Target, a DUF4157 domain-containing protein from Sagittula: MCQCGEANDDACKKTENKPGATKGCAAAEGGGVVWEKQPGASDEDLAKAKQQWEDAKKRRLPDGSKPKTVEAMEALENSDKTTTIKVGPAGNSASPDSRSDSQDGTGSEGTIKFNPNKKGTYGDGVDRDPESSLAHEAYHTYEYTQGASGDTREKREVAAAAAENEHREAKGLPQRQKYGAWDIPQYTP

Starting minibinder, 90 residues: MNIKLKDLKIIHFDEDENFMIVQGKNGNQLAFQHDGNIVYIRHGDDKIKHTLKVIPVEEGQKVSKETMKKVVEQALEDLQKQGYDFSFLL

Backbone model:
Amino acid sequence: MCQCGEANDDACKKTENKPGATKGCAAAEGGGVVWEKQPGASDEDLAKAKQQWEDAKKRRLPDGSKPKTVEAMEALENSDKTTTIKVGPAGNSASPDSRSDSQDGTGSEGTIKFNPNKKGTYGDGVDRDPESSLAHEAYHTYEYTQGASGDTREKREVAAAAAENEHREAKGLPQRQKYGAWDIPQYTP
Amino acid sequence: MNIKLKDLKIIHFDEDENFMIVQGKNGNQLAFQHDGNIVYIRHGDDKIKHTLKVIPVEEGQKVSKETMKKVVEQALEDLQKQGYDFSFLL
């Protein structure tokens, strides 16, 4: 959307038309996705997380359409609200700068704490997949930017986990049945 | 019978989900998930929603394994005082 500053700045023209590189508009002071390392994170961890983000954006459903997680990721890259991804041993989580703005249509900036090396098995026996976990957190922060986040944690996590199940389907992975004790809707093509 | 967490084995903890599964000696399991002052407890299709009087962390915040243990202990105590029967764990 933000191709160039409103004053038709020539320096903006070519690079601002690319997806994920739209942050150069003079009218916007922030936005897009900003990557940071947590204490204890290596440059390799950061590079791995960035690759997982790019791999996630390539996922497509069997009918060729984009999963909601991919649409969310692209929207975050093009948003005038900044999403900060802090890569390292802490995580996984997503937090809005303002809970109320994340829920009332106003829209909030947000922070993802993401561990690209976090593996394991959920309580329902389904394995963690770091790419899918990143997509889950991205869906949360997309909802924050839209002011559309649920008013309880259950609503927020079930919505993000449902989006994650769509993403897992696009990646050919088993769907999660539960988020903790809460049932997750299954994606059906 | 008054079942305490020390009588059970913790077989799963997920800090991202504020979620813990405990198991009795007979292998039967009880799952706990925490959010703010609410604890969700599940055995198969049986579900309990319990409100703690003391909020160990704010809603939406992660808990340490040690804090989650305290949540589970308090929920077990509260629910047994209310008449819930957890003898299926024995």

The site is mostly target loops: G91 and N92, the stretch from K118 to R128, and the stretch from R176 to D183, with R153 joining from a helix. Below, residues numbered above 90 are the target's and the rest are the binder's. Every structure, and every gain, loss or tie, is a computational estimate rather than a measurement.

## Trial 1: K47E/K62R

Binder K47 forms a salt bridge with target D183, while K62 hydrogen-bonds to the backbone of G91 and N92. K47E/K62R is expected to weaken binding, so the starting design remains the parent sequence.

E47 has no lasting contact, R62 keeps G91 but loses N92, and binder R42 also loses its bridge to D183. Putting an acid where a lysine paired with aspartate is a plausible cause.

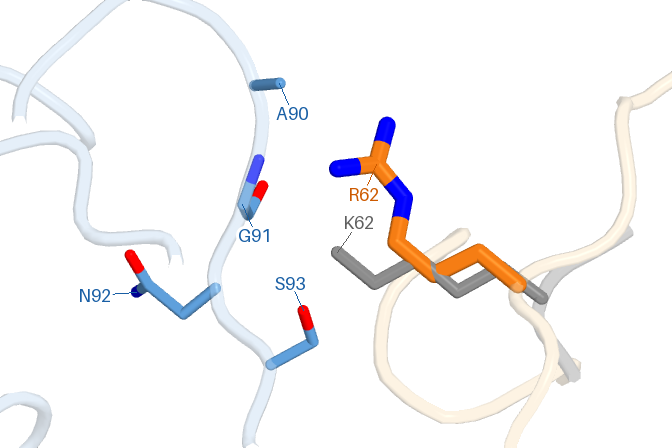
K62R near target G91, N92 and S93, with the old side chain gray, the new one orange and target residues blue. Dashes in these pictures mark polar contacts in a single prediction; the description keeps to bonds found in a majority of the models.

## Trial 2: E15K/E59R

Binder E15 pairs with target K118, and E59 pairs with R156 and hydrogen-bonds to the R153 backbone. In silico, E15K/E59R should lower affinity sharply.

No reliable pose emerges. Both replacements turn an attraction into a likely repulsion.

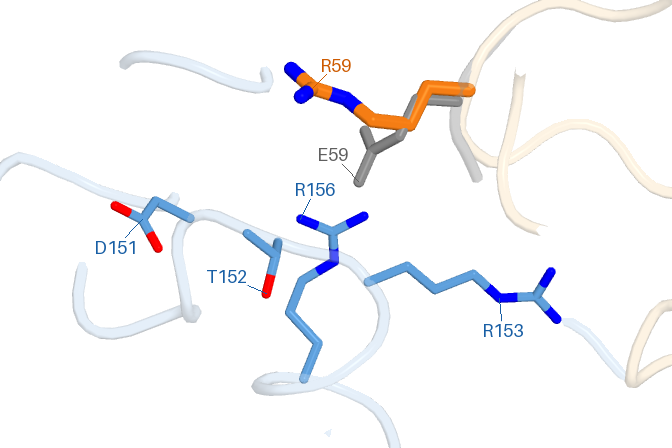
E59R, overlaid on the parent pose, near target R153 and R156.

## Trial 3: F19S/K53G

F19, on the binder's second strand, rests against target G180 and A181; K53 sits in a loop without steady contact. The modeled complex suggests that F19S/K53G tightens binding, and this becomes the parent sequence.

S19 only grazes G180, and G53 stays out of contact. Binder I21 now reaches G123, Q33 trades packing on A181 for Y179, and E17 stops packing against G180. Removing the ring may let the sheet settle differently, though K53G could also contribute.

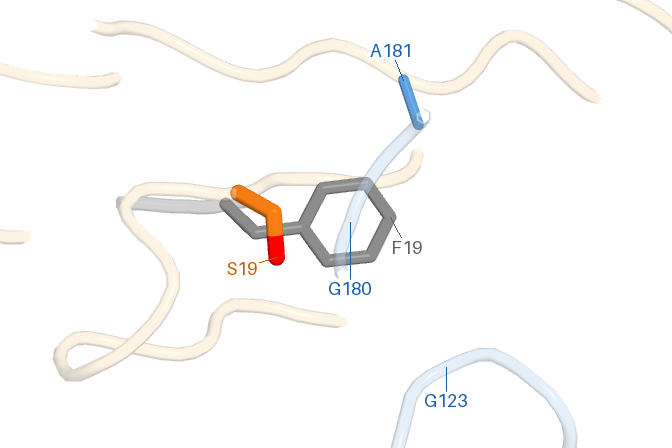
F19S near target G123, G180 and A181.

## Trial 4: E17R/Q33R

Binder E17 bridges to target R176, packs against Y122 and Y179, and hydrogen-bonds to the G180 backbone. Q33 lies against Y179, G180 and W182, hydrogen-bonding to the backbone of Y179 and A181. For the E17R/Q33R variant, we'd expect binding to be much weaker than the parent's.

The complex cannot be modeled confidently. Two long cations probably suit a patch flanked by R153 and R176 poorly.

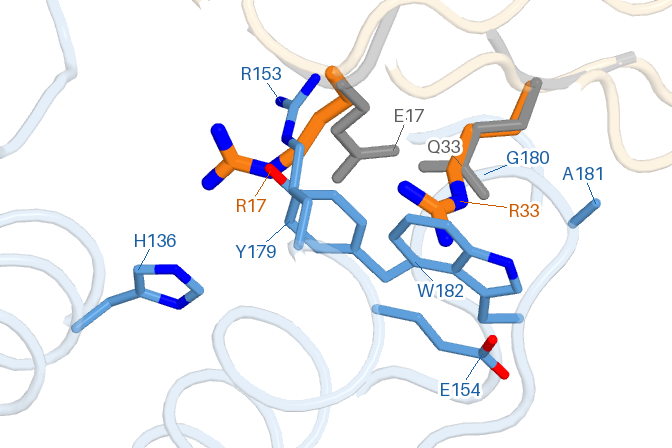
E17R/Q33R, overlaid on the parent pose, near target R153 and Y179 to W182.

## Trial 5: N18S/Q33L

Binder N18 just brushes target R153, and Q33 still hydrogen-bonds to the Y179 and A181 backbone. Carrying N18S/Q33L, the binder is predicted to interact more strongly than the parent does, and both replacements are kept.

S18 remains marginal. L33 gives up the hydrogen bonds but still packs against Y179, G180 and W182, so a nonpolar side chain seems to suit this aromatic patch. The backbones of binder E17 and H34 gain hydrogen bonds to R153, while D16 loses its own and E15 loses K118.

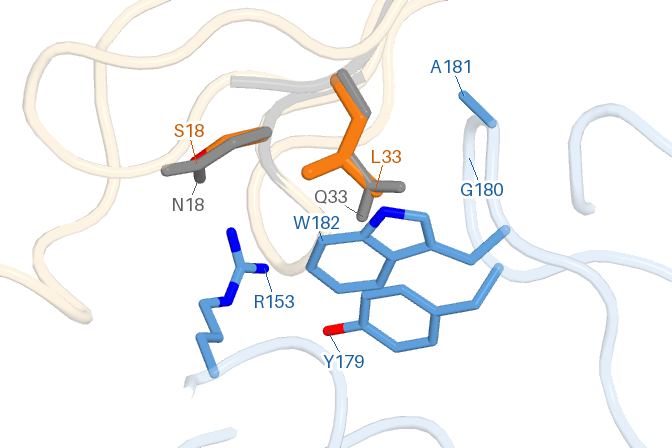
N18S/Q33L near target R153 and Y179 to W182.

## Trial 6: A31T/V63I

A31, on the binder's third strand, scarcely reaches target A181, and loop residue V63 has no stable contact. A31T/V63I is predicted to be favorable for binding, giving a new parent sequence.

T31 packs against G180 and A181, perhaps filling space that alanine leaves empty. I63 makes no contact, though an indirect effect is possible. E15 regains K118, and D16 regains R153.

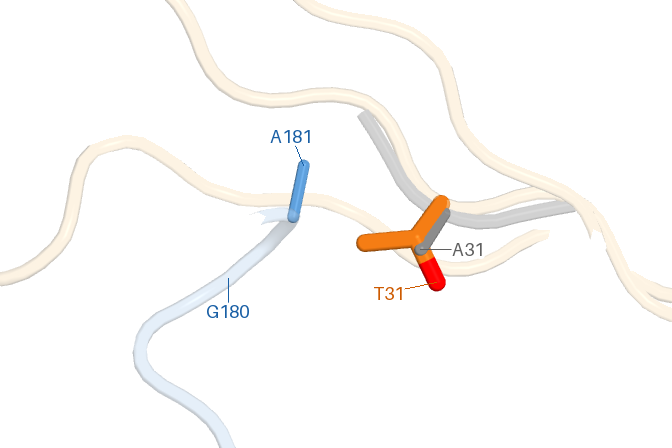
A31T near target G180 and A181.

## Trial 7: D46E/G60D

Neither binder D46, on the fifth strand, nor G60, in a loop, steadily touches the target. D46E/G60D is expected to leave binding about as is, and the parent sequence stays.

Neither new side chain finds a lasting partner, which fits the tie.

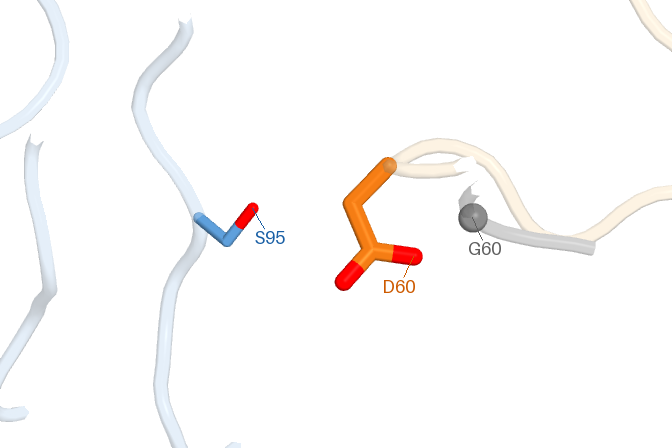
G60D near target S95.

## Trial 8: D16P/L33N

Binder D16 bridges to target K118 and R128, packs and hydrogen-bonds with N92, and uses its backbone to bond with R153 and Y179. L33 covers Y179, G180 and W182. In silico, D16P/L33N should lower affinity substantially.

The pose shifts, and P16 retains only the R153 bond. N33 hydrogen-bonds to A181 but leaves Y179, and binder H12 and E15 lose polar contacts. Proline has neither a charge nor a backbone NH, so it probably dismantles the network around position 16.

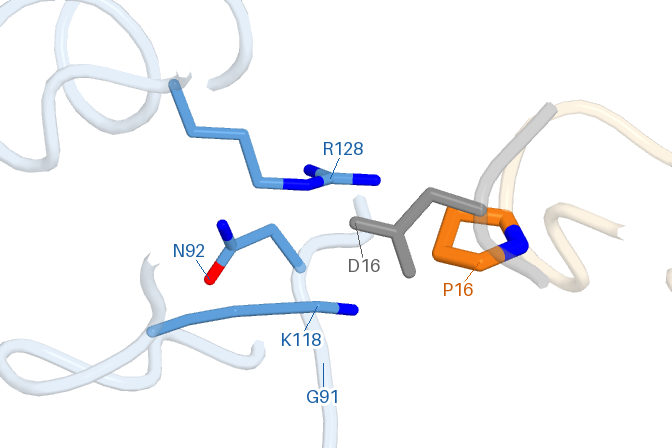
D16P near target G91, N92, K118 and R128.

## Trial 9: G44E/G60D

Both binder glycines sit in loops, without persistent target contacts. The modeled complex suggests that G44E/G60D loosens binding considerably.

E44 finds no partner, while D60 bridges to target R99 and R156. Meanwhile E15 loses K118, I21 loses G123 and T31 loses G180. Since G60D was tolerated alongside D46E, G44E is the likelier culprit, perhaps because that loop needs glycine's backbone freedom.

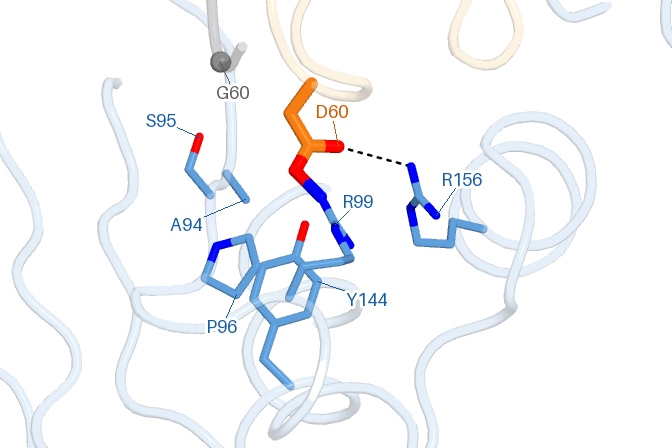
G60D near target R99 and R156, with the parent binder overlaid on the new pose.

## Trial 10: E17D/K62E

Binder E17 engages target R153, R176, Y179 and the G180 backbone; K62 bonds to the backbone of G91 and N92. For the E17D/K62E variant, we'd expect binding to be far weaker than the parent's.

D17 keeps the R176 bridge but loses the G180 bond, apparently being too short. E62 loses both of lysine's bonds and merely skims S93, consistent with an acid being unable to donate to backbone carbonyls.

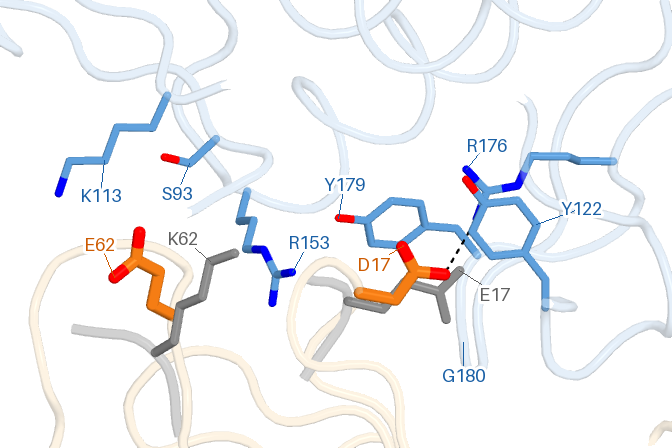
E17D/K62E near target S93, R176, Y179 and G180.

## Trial 11: G60D/L76K

Neither binder G60 nor L76, in the helix, holds a target contact. Carrying G60D/L76K, the binder is predicted to interact much more weakly than the parent does.

D60 again bridges to target R99 and R156, E15 again loses K118, and K76 makes no contact. The interface changes hardly explain so large a drop; lysine may disturb the binder's own hydrophobic packing.

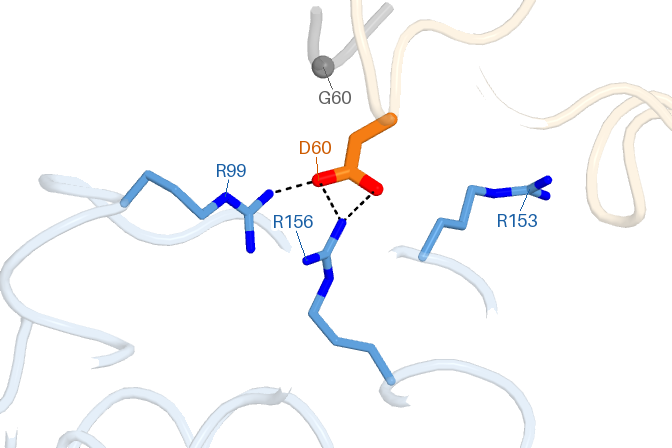
G60D near target R99, R153 and R156, with the parent binder overlaid on the new pose.

## Trial 12: L33M/R42L

Binder L33 lies against target Y179, G180 and W182. R42 bridges to D183 and both packs and hydrogen-bonds with A181, despite sitting near K178. L33M/R42L is predicted to be highly unfavorable for binding.

M33 keeps leucine's contacts and adds A181. L42 packs against K178 and A181 but makes no polar bonds, K47 also loses D183, and T31 loses its packing. Leaving D183 unpaired probably outweighs any relief of repulsion with K178.

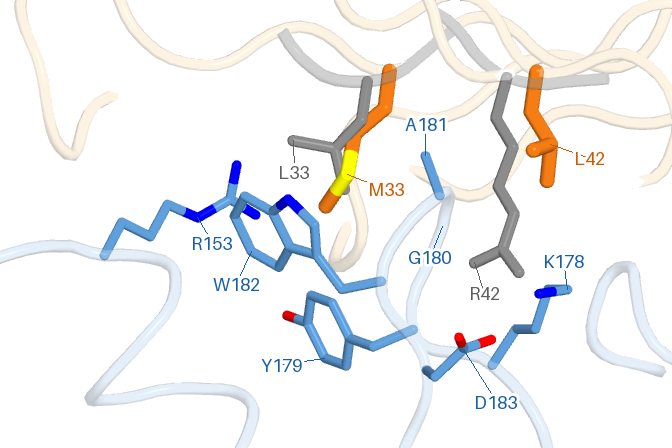
L33M/R42L near target K178 to D183.

## Trial 13: I21L/D35E

Binder I21 packs against target G123, and D35 against R153. I21L/D35E is expected to weaken binding greatly.

L21 nearly loses G123, while E35 still meets R153. Such modest changes don't account for the size of the loss, although isoleucine's branched shape may suit the strand better.

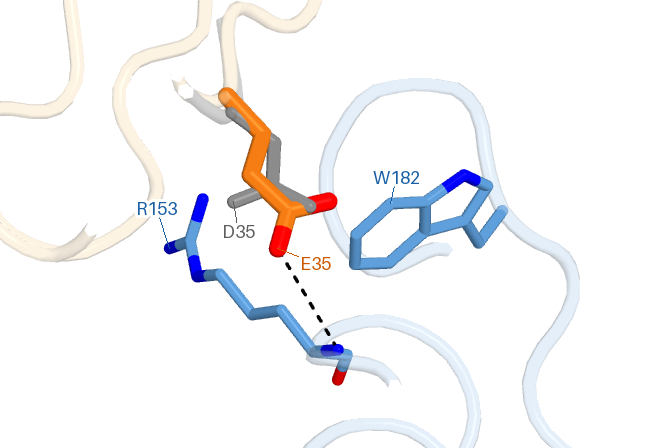
D35E near target R153 and W182.

## Trial 14: D14Y/I21E

Binder D14 forms a salt bridge with target R128, and I21 rests on G123. In silico, D14Y/I21E should lower affinity markedly.

Y14 packs against Y122 and hydrogen-bonds to the T121 and G123 backbone, but binder H12 loses those same contacts. The R128 bridge disappears, and E21 hardly reaches G123. Tyrosine seems to displace a neighbor rather than add to the interface.

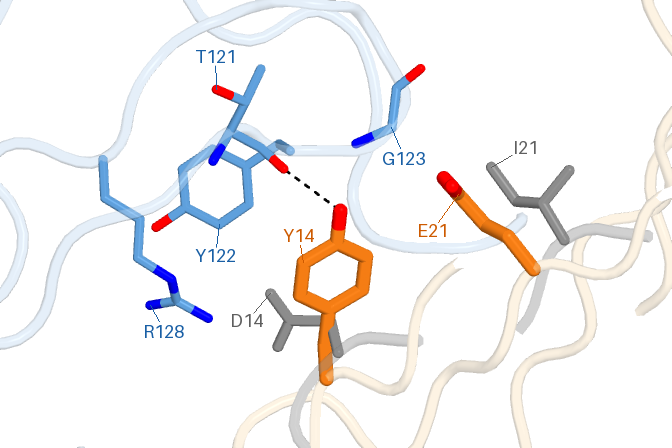
D14Y/I21E near target T121, Y122, G123 and R128.

## Trial 15: D14E/E17Y

Binder D14 pairs with target R128, while E17 pairs with R176 and contacts R153, Y179 and G180. The modeled complex suggests that D14E/E17Y loosens binding severely.

No trustworthy pose results. Tyrosine cannot make the R176 salt bridge and may crowd the loop, while the longer acid at 14 could misalign with R128.

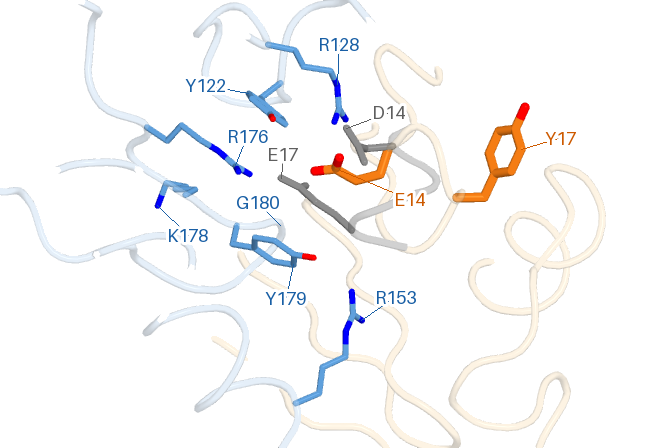
D14E/E17Y, overlaid on the parent pose, near target R128, R176 and Y179.

## What the target wants

The best design is the parent from trial 6, carrying N18S/F19S/A31T/Q33L/K53G/V63I. It has a confidently modeled interface and is predicted to bind far better than the start.

Final sequence: MNIKLKDLKIIHFDEDESSMIVQGKNGNQLTFLHDGNIVYIRHGDDKIKHTLGVIPVEEGQKISKETMKKVVEQALEDLQKQGYDFSFLL

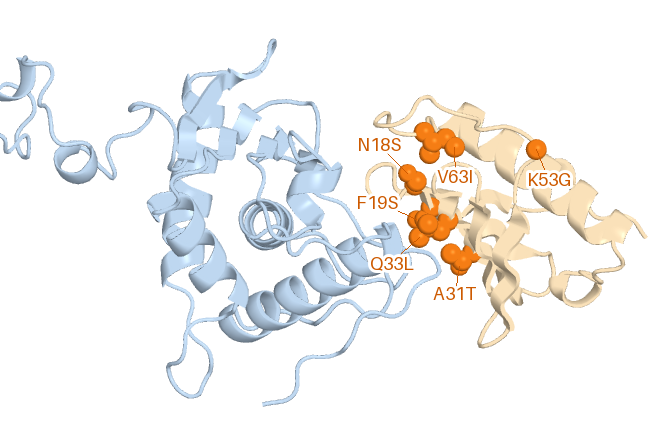
The final complex, with the target pale blue, the binder pale orange and replaced side chains as orange spheres.

Because replacements came in pairs, individual preferences are inferences. The predictions favor an acidic binder stretch, D14, E15, D16 and E17, facing target K118, R128 and R176, with glutamate's full reach at 17. They also favor cationic R42 and K47 beside target D183, and lysine at 62 for the G91 and N92 backbone.

Along target Y179 to W182, the preferred arrangement is a small residue at binder position 19, threonine at 31 and leucine at 33, with Y40 against W182. H12 and I21 cover the target loop around G123, and D35 lies against R153.

The predictions argue against reversing paired charges, putting proline at 16 or aromatics at 14 and 17, and introducing charge at G44 or L76. Extra salt bridges, like those from D60, do not by themselves signal better predicted binding.